The target is a bacterial DUF2283 domain-containing protein.

Target sequence: MRVRVDQQADAIYLDLTGEKIESSEEVADGTILDYDRKSNMVGIEILDASKKTGEINTLQQMSLDVATFS

Starting nanobody, numbered sequentially along the chain: QVQLVETGGGLVQPGGSLRLSCTASGFKFRYSYMNWVRQAPGKGLEWLSGISSASFEAYYADSVKGRFTISRDNAKNTLYLQMNSLQPDDTAVYFCARIKPSPDTPYFDYWGQGTQVTVSS

Folding the sequences together gives this model.
């Protein structure tokens, strides 16, 4: 899984699977789900990201809590 | 009213280059997965390239990989296709389009009238 940030576009992309995006659907204002050909979700795009998470330039540091690993 | 208008087509010699533009209105272009598709004379539609909403991912058909580059400018609601090393087999009407998921095959729910590209000596 990769998290990508584009400060100029004010956008965040969560690349969940590394698979090719074949289509997309807006599920909320500025929240886009990306699908492969079989309609499996492969990514999440968050547009207008600063309105949702605060200043996007502060997202240069992130923490990942992985509760499902033992 | 949804509108997609392709421009930039024309006649070019083999090995030449063209840049296609597609200006969008009437829908949320910046939220849409956008594509270039072409139809050669007497043939079906061929998907060429797609680009995600914020340009994080771009994809290409094997037939155009390395020669064509998709890009977008969300501030101008405009999609681009830079085509290099054009060959006669690239002669077609080129469309920009948005694809929605479908049970069998993706279908285009919005697309333009197309622009003619002719590669001929």
């Amino acid at each position: 899984m990769r998290v990508r940030v584009d400060q100029q576009a004010d956008a965040i992309y969560l690349d969940l699977t590394g698979e090719k995006i074949e289509s997309s659907e807006e599920v909320a204002d500025g929240t886009i789900l990306d699908y492969d050909r079989k309609s499996n979700m492969v990514g999440i795009e968050i547009l207008d990201a600063s309105k949702k998470t605060g200043e996007i330039n502060t997202l240069q540091q992130m923490s990942l809590d992985v509760a499902t690993f033992s | 009213q949804v509108q997609l208008v392709e421009t930039g087509g024309g006649l070019v010699q083999p090995g030449g280059s063209l840049r296609l533009s597609c200006t969008a209105s009437g829908f949320k272009f910046r939220y849409s997965y956008m594509n270039w598709v072409r139809q050669a004379p007497g043939k079906g539609l061929e998907w060429l390239s797609g680009i995600s909403s914020a340009s994080f991912e771009a994809y290409y058909a094997d037939s155009v990989k390395g020669r064509f580059t998709i890009s977008r400018d969300n501030a101008k609601n405009t999609l681009y296709l830079q085509m290099n090393s054009l060959q006669p087999d690239d002669t077609a009407v080129y469309f920009c389009a948005r694809i929605k998921p479908s049970p069998d095959t993706p279908y285009f729910d919005y697309w333009g009238q197309g622009t003619q590209v002719t590669v001929s000596s």

Every structure and outcome here comes from a computer prediction, and none is measured in a laboratory.

Q: What happens when the binder takes Glu57→Asn in its CDR2 loop?

A: The modelled interface holds about level, and Glu57 stays. Asparagine trades a salt bridge with target Arg4 for a hydrogen bond and still rests against Tyr13 and Ile21. It also removes a negative charge near target Asp15, so lost attraction and relieved repulsion may cancel.

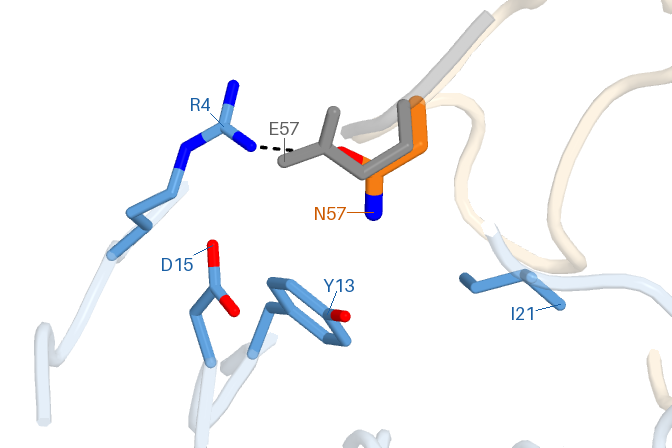
Glu57→Asn, with the old side chain gray, the new one orange, and target Arg4, Tyr13, Asp15 and Ile21 blue. Dashes in these pictures mark polar contacts in a single prediction; a bond that most other predictions lack is treated as absent in the text.

Q: How does Tyr59→Gln, also in CDR2, fare?

A: The change is computed to be unfavorable. Tyrosine lies against target loop residues Lys20 and Ile21 and hydrogen-bonds to the Ile21 backbone. With glutamine the model finds no reliable arrangement, which suggests that a flexible polar chain cannot replace the ring.

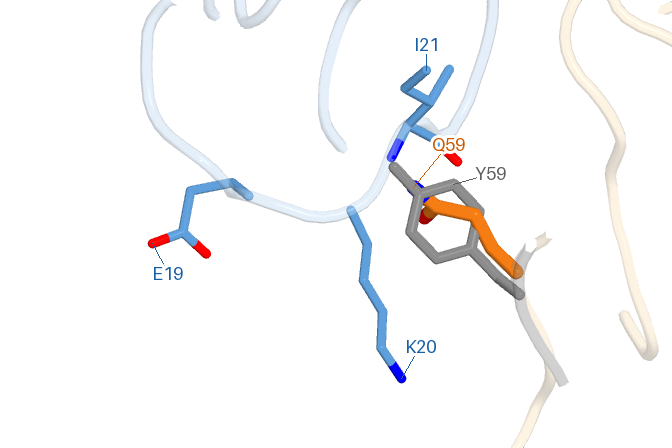
Tyr59→Gln beside target Glu19, Lys20 and Ile21.

Q: What about Ser53→Ala in CDR2 together with Thr105→Gly in CDR3?

A: The modelled interface improves greatly, and this becomes the working design. Binder residue 53 keeps its backbone hydrogen bond to target Glu45, while residue 105 goes from no lasting contact to grazing target Arg37. Elsewhere, binder Ser52 gains a hydrogen bond to target Glu45, and binder Lys100 and Pro101 meet target Glu25. Smaller side chains may let the loops settle, but neither change can be credited alone.

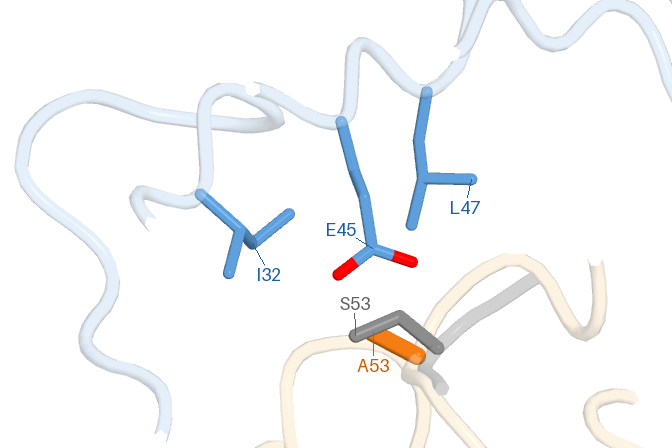
Ser53→Ala near target Ile32, Glu45 and Leu47.

Q: Suppose CDR2 takes Phe56→Leu. What follows?

A: The modelled interface deteriorates. Phenylalanine covers a patch of target strands formed by Arg4, Val5, Asp6, Ala11, Ile12 and Tyr13. Leucine keeps the backbone hydrogen bond to Arg4 but misses Val5, Ala11 and Ile12. Although hydrophobic, it probably fills the site less well.

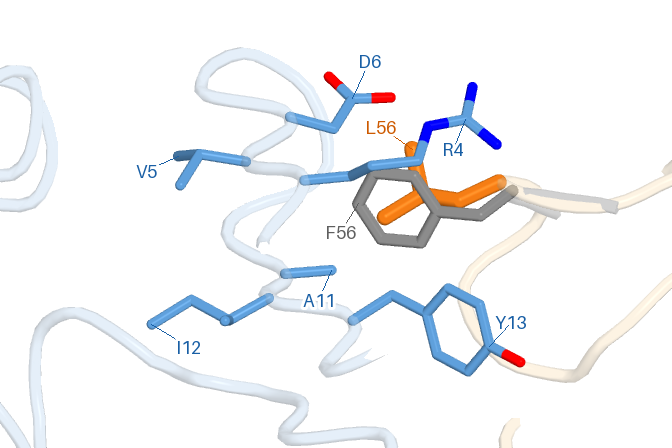
Phe56→Leu against target Arg4 to Asp6 and Ala11 to Tyr13.

Q: And Phe56→Tyr at the same position?

A: This is computed to be strongly unfavorable. Tyrosine hydrogen-bonds to the backbone of target Val5 and Asp6, but gives up the backbone bond to Arg4 and the packing against Val5, Ala11 and Ile12. Polar contacts also shift in the binder's CDR1, so accommodating the hydroxyl may displace the binder.

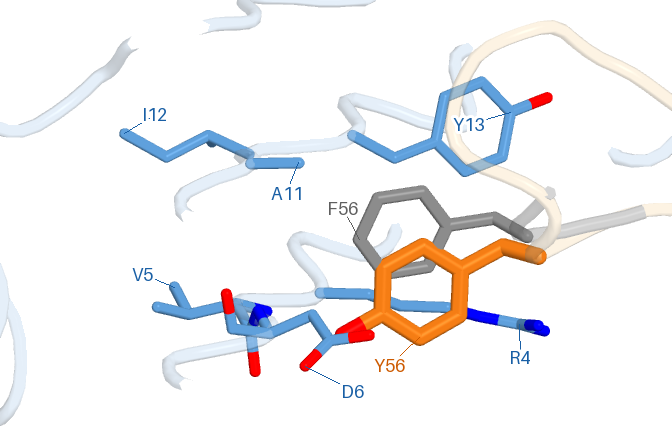
Phe56→Tyr among target Arg4, Val5, Asp6, Ala11, Ile12 and Tyr13.

Q: What does Tyr59→Pro do in CDR2?

A: The modelled interface deteriorates sharply. Proline still touches target Lys20 but loses both the packing and the hydrogen bond at Ile21, and binder Lys100 leaves target Glu25. Proline's short ring probably lacks the reach, and it may also strain the backbone.

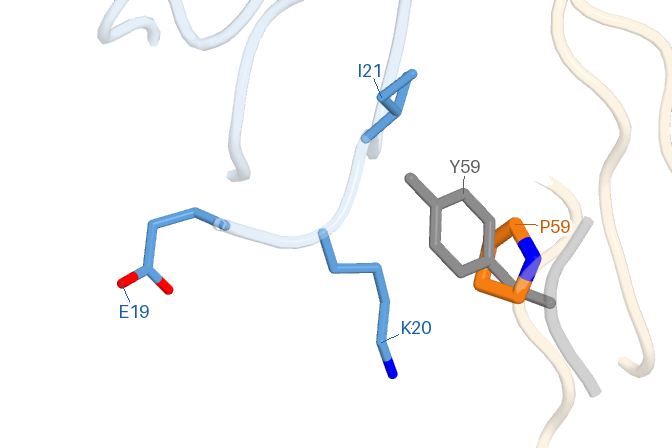
Tyr59→Pro next to target Glu19, Lys20 and Ile21.

Q: How does a design with Ser52→Asn in CDR2 and Ser102→Leu in CDR3 compare?

A: The pair is computed to be highly unfavorable. Asn52 keeps a hydrogen bond to target Glu45 and adds packing against Ile21 and Glu45. Leu102 only brushes target Ser39, where serine makes a backbone hydrogen bond, and binder Lys100 parts from target Glu25. Either change could be responsible, and added contacts evidently guarantee nothing.

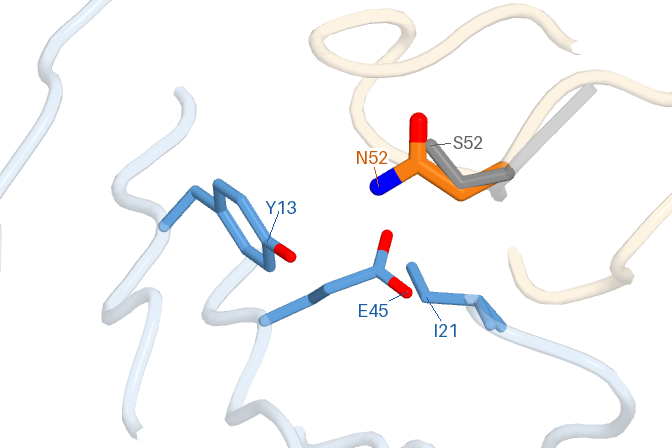
Ser52→Asn with target Tyr13, Ile21 and Glu45.

Q: What comes of combining Tyr33→Ile in CDR1 with Tyr59→Asn in CDR2?

A: The modelled interface deteriorates severely. In the working design, binder Tyr33 lies along target Ile21, Glu22 and Ser23, and both tyrosines hydrogen-bond to the Ile21 backbone. Neither replacement can be placed with confidence. Losing two holds on one segment is a plausible cause, though their shares cannot be separated.

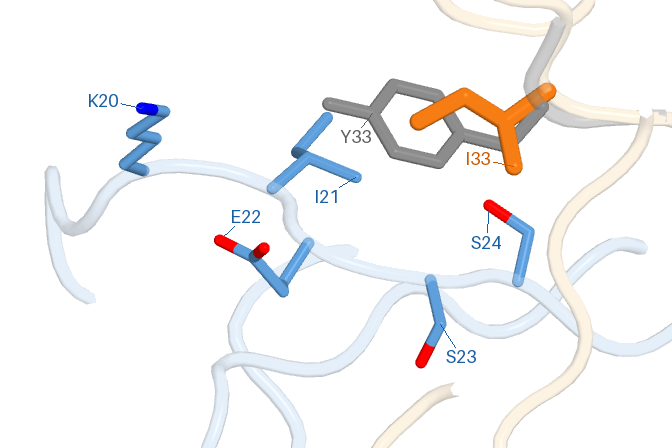
Tyr33→Ile alongside target Lys20 to Ser24.

Q: Where does Tyr59→Ala, on its own, leave the design?

A: It is computed to be very unfavorable. A methyl group cannot reproduce tyrosine's packing against target Lys20 and Ile21 or its hydrogen bond, and the predicted arrangement becomes uncertain. Since alanine seldom strains a backbone, the missing side chain is the likelier explanation.

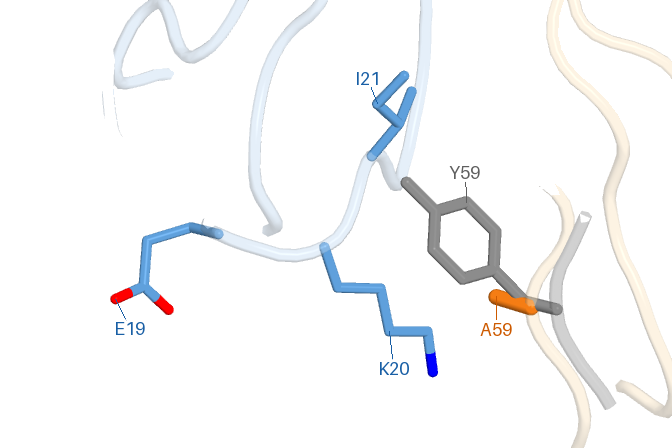
Tyr59→Ala near target Glu19, Lys20 and Ile21.

Q: And if the change there is Tyr59→Arg?

A: The modelled interface deteriorates greatly, leaving no trustworthy contacts to inspect. Arginine is long and can donate hydrogen bonds, but like glutamine, proline and alanine it has no aromatic ring. That flat surface seems to be what suits target Lys20 and Ile21.

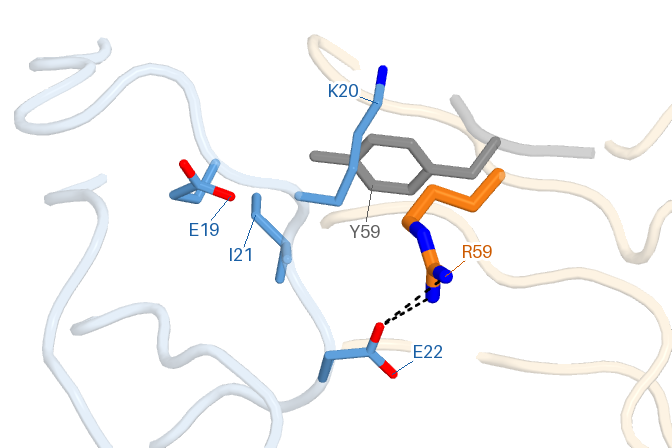
Tyr59→Arg beside target Glu19 to Glu22.

Q: What is the effect of Phe56→Asn in CDR2?

A: The change is computed to be strongly unfavorable. Asparagine merely skims target Arg4 and Tyr13, without phenylalanine's broad packing or backbone hydrogen bond, and binder Ser52 loses its bond to target Glu45. A small polar group appears poorly matched to this patch.

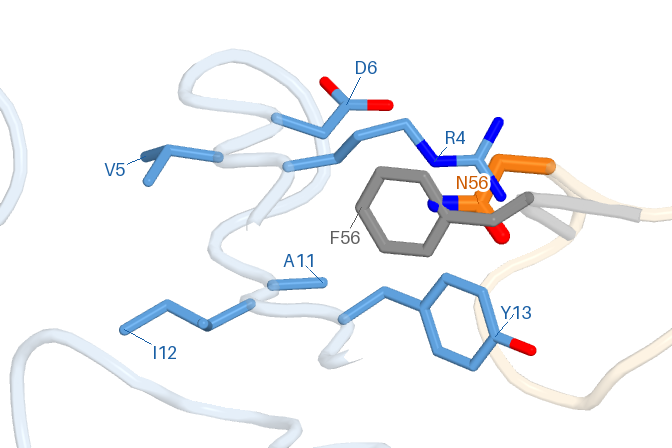
Phe56→Asn facing target Arg4 to Asp6 and Ala11 to Tyr13.

Q: What is the effect of Ile99→Ser in CDR3?

A: The modelled interface improves, and Ser99 joins the working design. Serine preserves isoleucine's contact with target Ser23 and adds a hydrogen bond to the Glu22 backbone, although binder Ser52 lets go of target Glu45. A small hydroxyl side chain probably suits this polar stretch of strand better than a branched hydrocarbon.

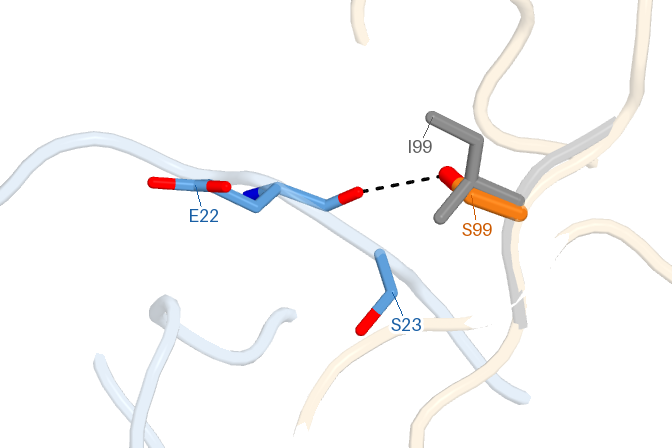
Ile99→Ser with target Glu22 and Ser23.

Q: With Ser99 in place, how does Tyr33→Pro in CDR1 fare?

A: It is computed to be highly unfavorable. Tyrosine spans target Ile21 to Ser23 and bonds to the Ile21 backbone, whereas the proline design has no dependable placement. The lost ring and hydroxyl may explain this, as may proline's constrained backbone.

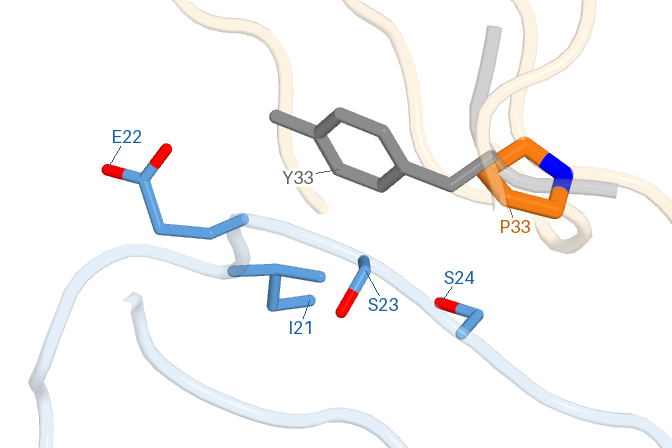
Tyr33→Pro along target Ile21 to Ser24.

Q: What if CDR1 takes Tyr31→Ser and Tyr33→Pro together?

A: The modelled interface deteriorates, though less than with Tyr33→Pro alone. Pro33 touches target Ser23 and Ser24 but misses Ile21. Ser31 gives up target Asp29, Gly30 and Leu47, stays against Glu26 and Ile32, and hydrogen-bonds to Glu26. Binder Ala53 and Ser99 lose their contacts, while binder Arg30 gains salt bridges with target Glu26 and Asp29, which may soften the loss.

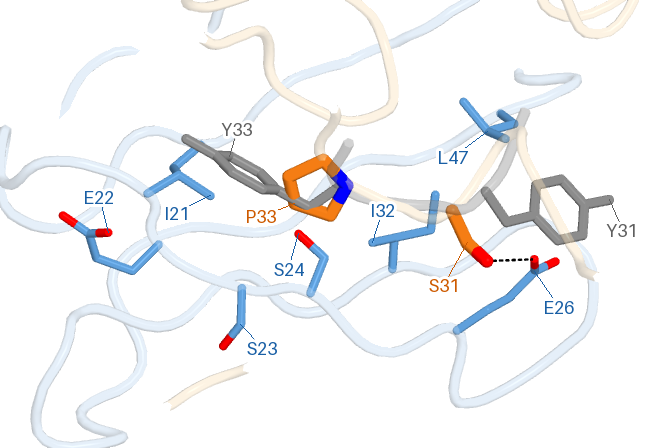
Tyr31→Ser and Tyr33→Pro with target Ile21 to Ser24, Glu26, Ile32 and Leu47.

Q: How does Phe56→Asn behave now that the working design carries Ser99?

A: Again it is computed to be very unfavorable, and this time the model cannot settle on an arrangement. Ser99 apparently does not compensate for losing the ring that covers the target strands around Arg4 and Tyr13.

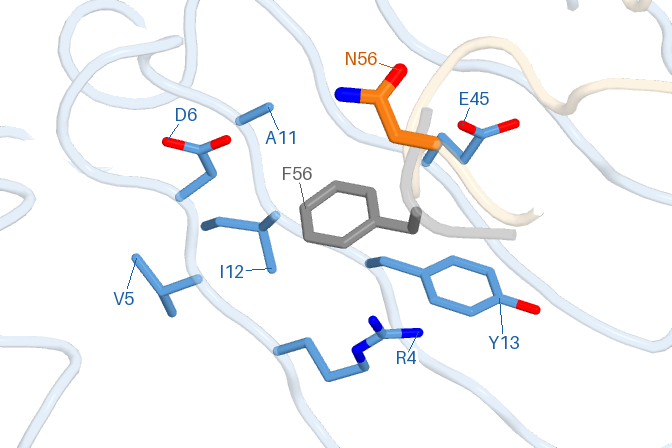
Phe56→Asn, laid onto the earlier design's pose, with target Arg4 to Asp6, Ala11 to Tyr13 and Glu45.

Q: What does Tyr31→Ser do by itself?

A: The change is computed to be favorable and enters the working design. Serine retains packing against target Glu26 and Ile32 while surrendering tyrosine's contacts with Asp29, Gly30 and Leu47. Binder Lys28 and Arg30 both gain salt bridges with target Asp29, and Lys28 settles against target Glu26. Removing the bulky ring may let these positive neighbors approach the acidic loop.

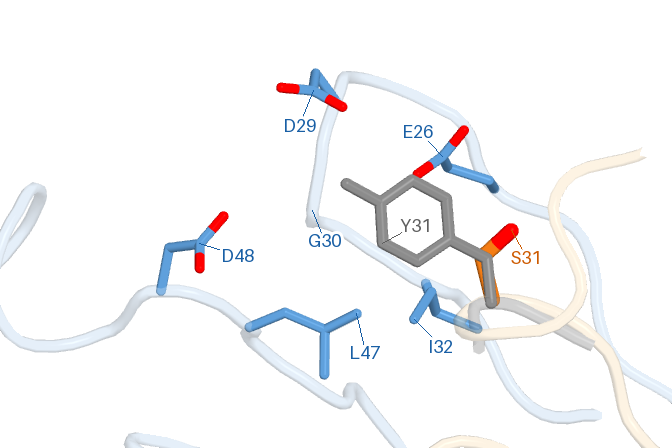
Tyr31→Ser amid target Glu26, Asp29, Gly30, Ile32, Leu47 and Asp48.

Q: What follows from Tyr33→Lys in CDR1 with Pro103→Thr in CDR3?

A: The modelled interface deteriorates sharply. Lys33 keeps the hydrogen bond to the target Ile21 backbone, but loses Ser23 and brings a positive charge near target Lys20. Binder Ser99 and Pro101 also leave target Ser23. Thr103 hydrogen-bonds to target Ser39, which proline only grazes. Repulsion and lost packing are plausible causes, but the two changes are not tested separately.

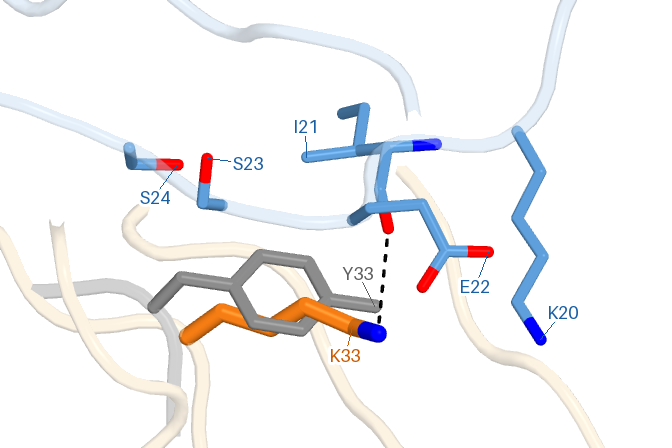
Tyr33→Lys beside target Lys20 to Ser24.

Q: How does Arg30→Leu in CDR1 compare with the working design?

A: It is computed to be unfavorable, so Arg30 stays. Leucine keeps the packing against target Leu47 but cannot form arginine's salt bridges with Asp29 and Asp48. A new contact between binder Tyr33 and target Ser24 seems too little to replace them.

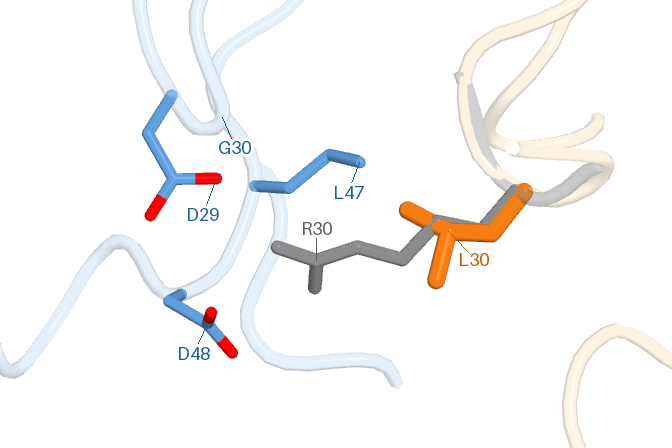
Arg30→Leu near target Asp29, Gly30, Leu47 and Asp48.

The best design overall carries Tyr31→Ser, Ser53→Ala, Ile99→Ser and Thr105→Gly. Its interface is modelled with confidence and improves greatly on the starting one.

Its sequence: QVQLVETGGGLVQPGGSLRLSCTASGFKFRSSYMNWVRQAPGKGLEWLSGISAASFEAYYADSVKGRFTISRDNAKNTLYLQMNSLQPDDTAVYFCARSKPSPDGPYFDYWGQGTQVTVSS

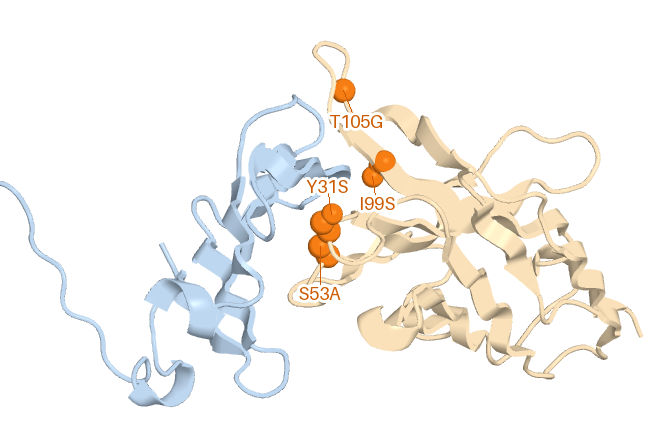
The whole final complex, with the target pale blue, the binder pale orange and the side chains that differ from the start as orange spheres.

What, then, does this target want from a binder? The predictions favor three aromatic anchors. Binder Phe56 lays a nonpolar ring across the target strands bearing Arg4 and Tyr13, while binder Tyr33 and Tyr59 pack around target Ile21 and hydrogen-bond to its backbone. In CDR1 they favor positive charge facing target Glu26, Asp29 and Asp48, supplied by binder Arg30 and, judging from contacts alone, Lys28.

Around these anchors the predictions favor small binder residues: serine at 31 and 99, and Ala53 with Gly105 as a pair. They argue against shrinking Phe56 or adding a hydroxyl to it, replacing either anchoring tyrosine, removing the charge at 30, and combining Asn52 with Leu102.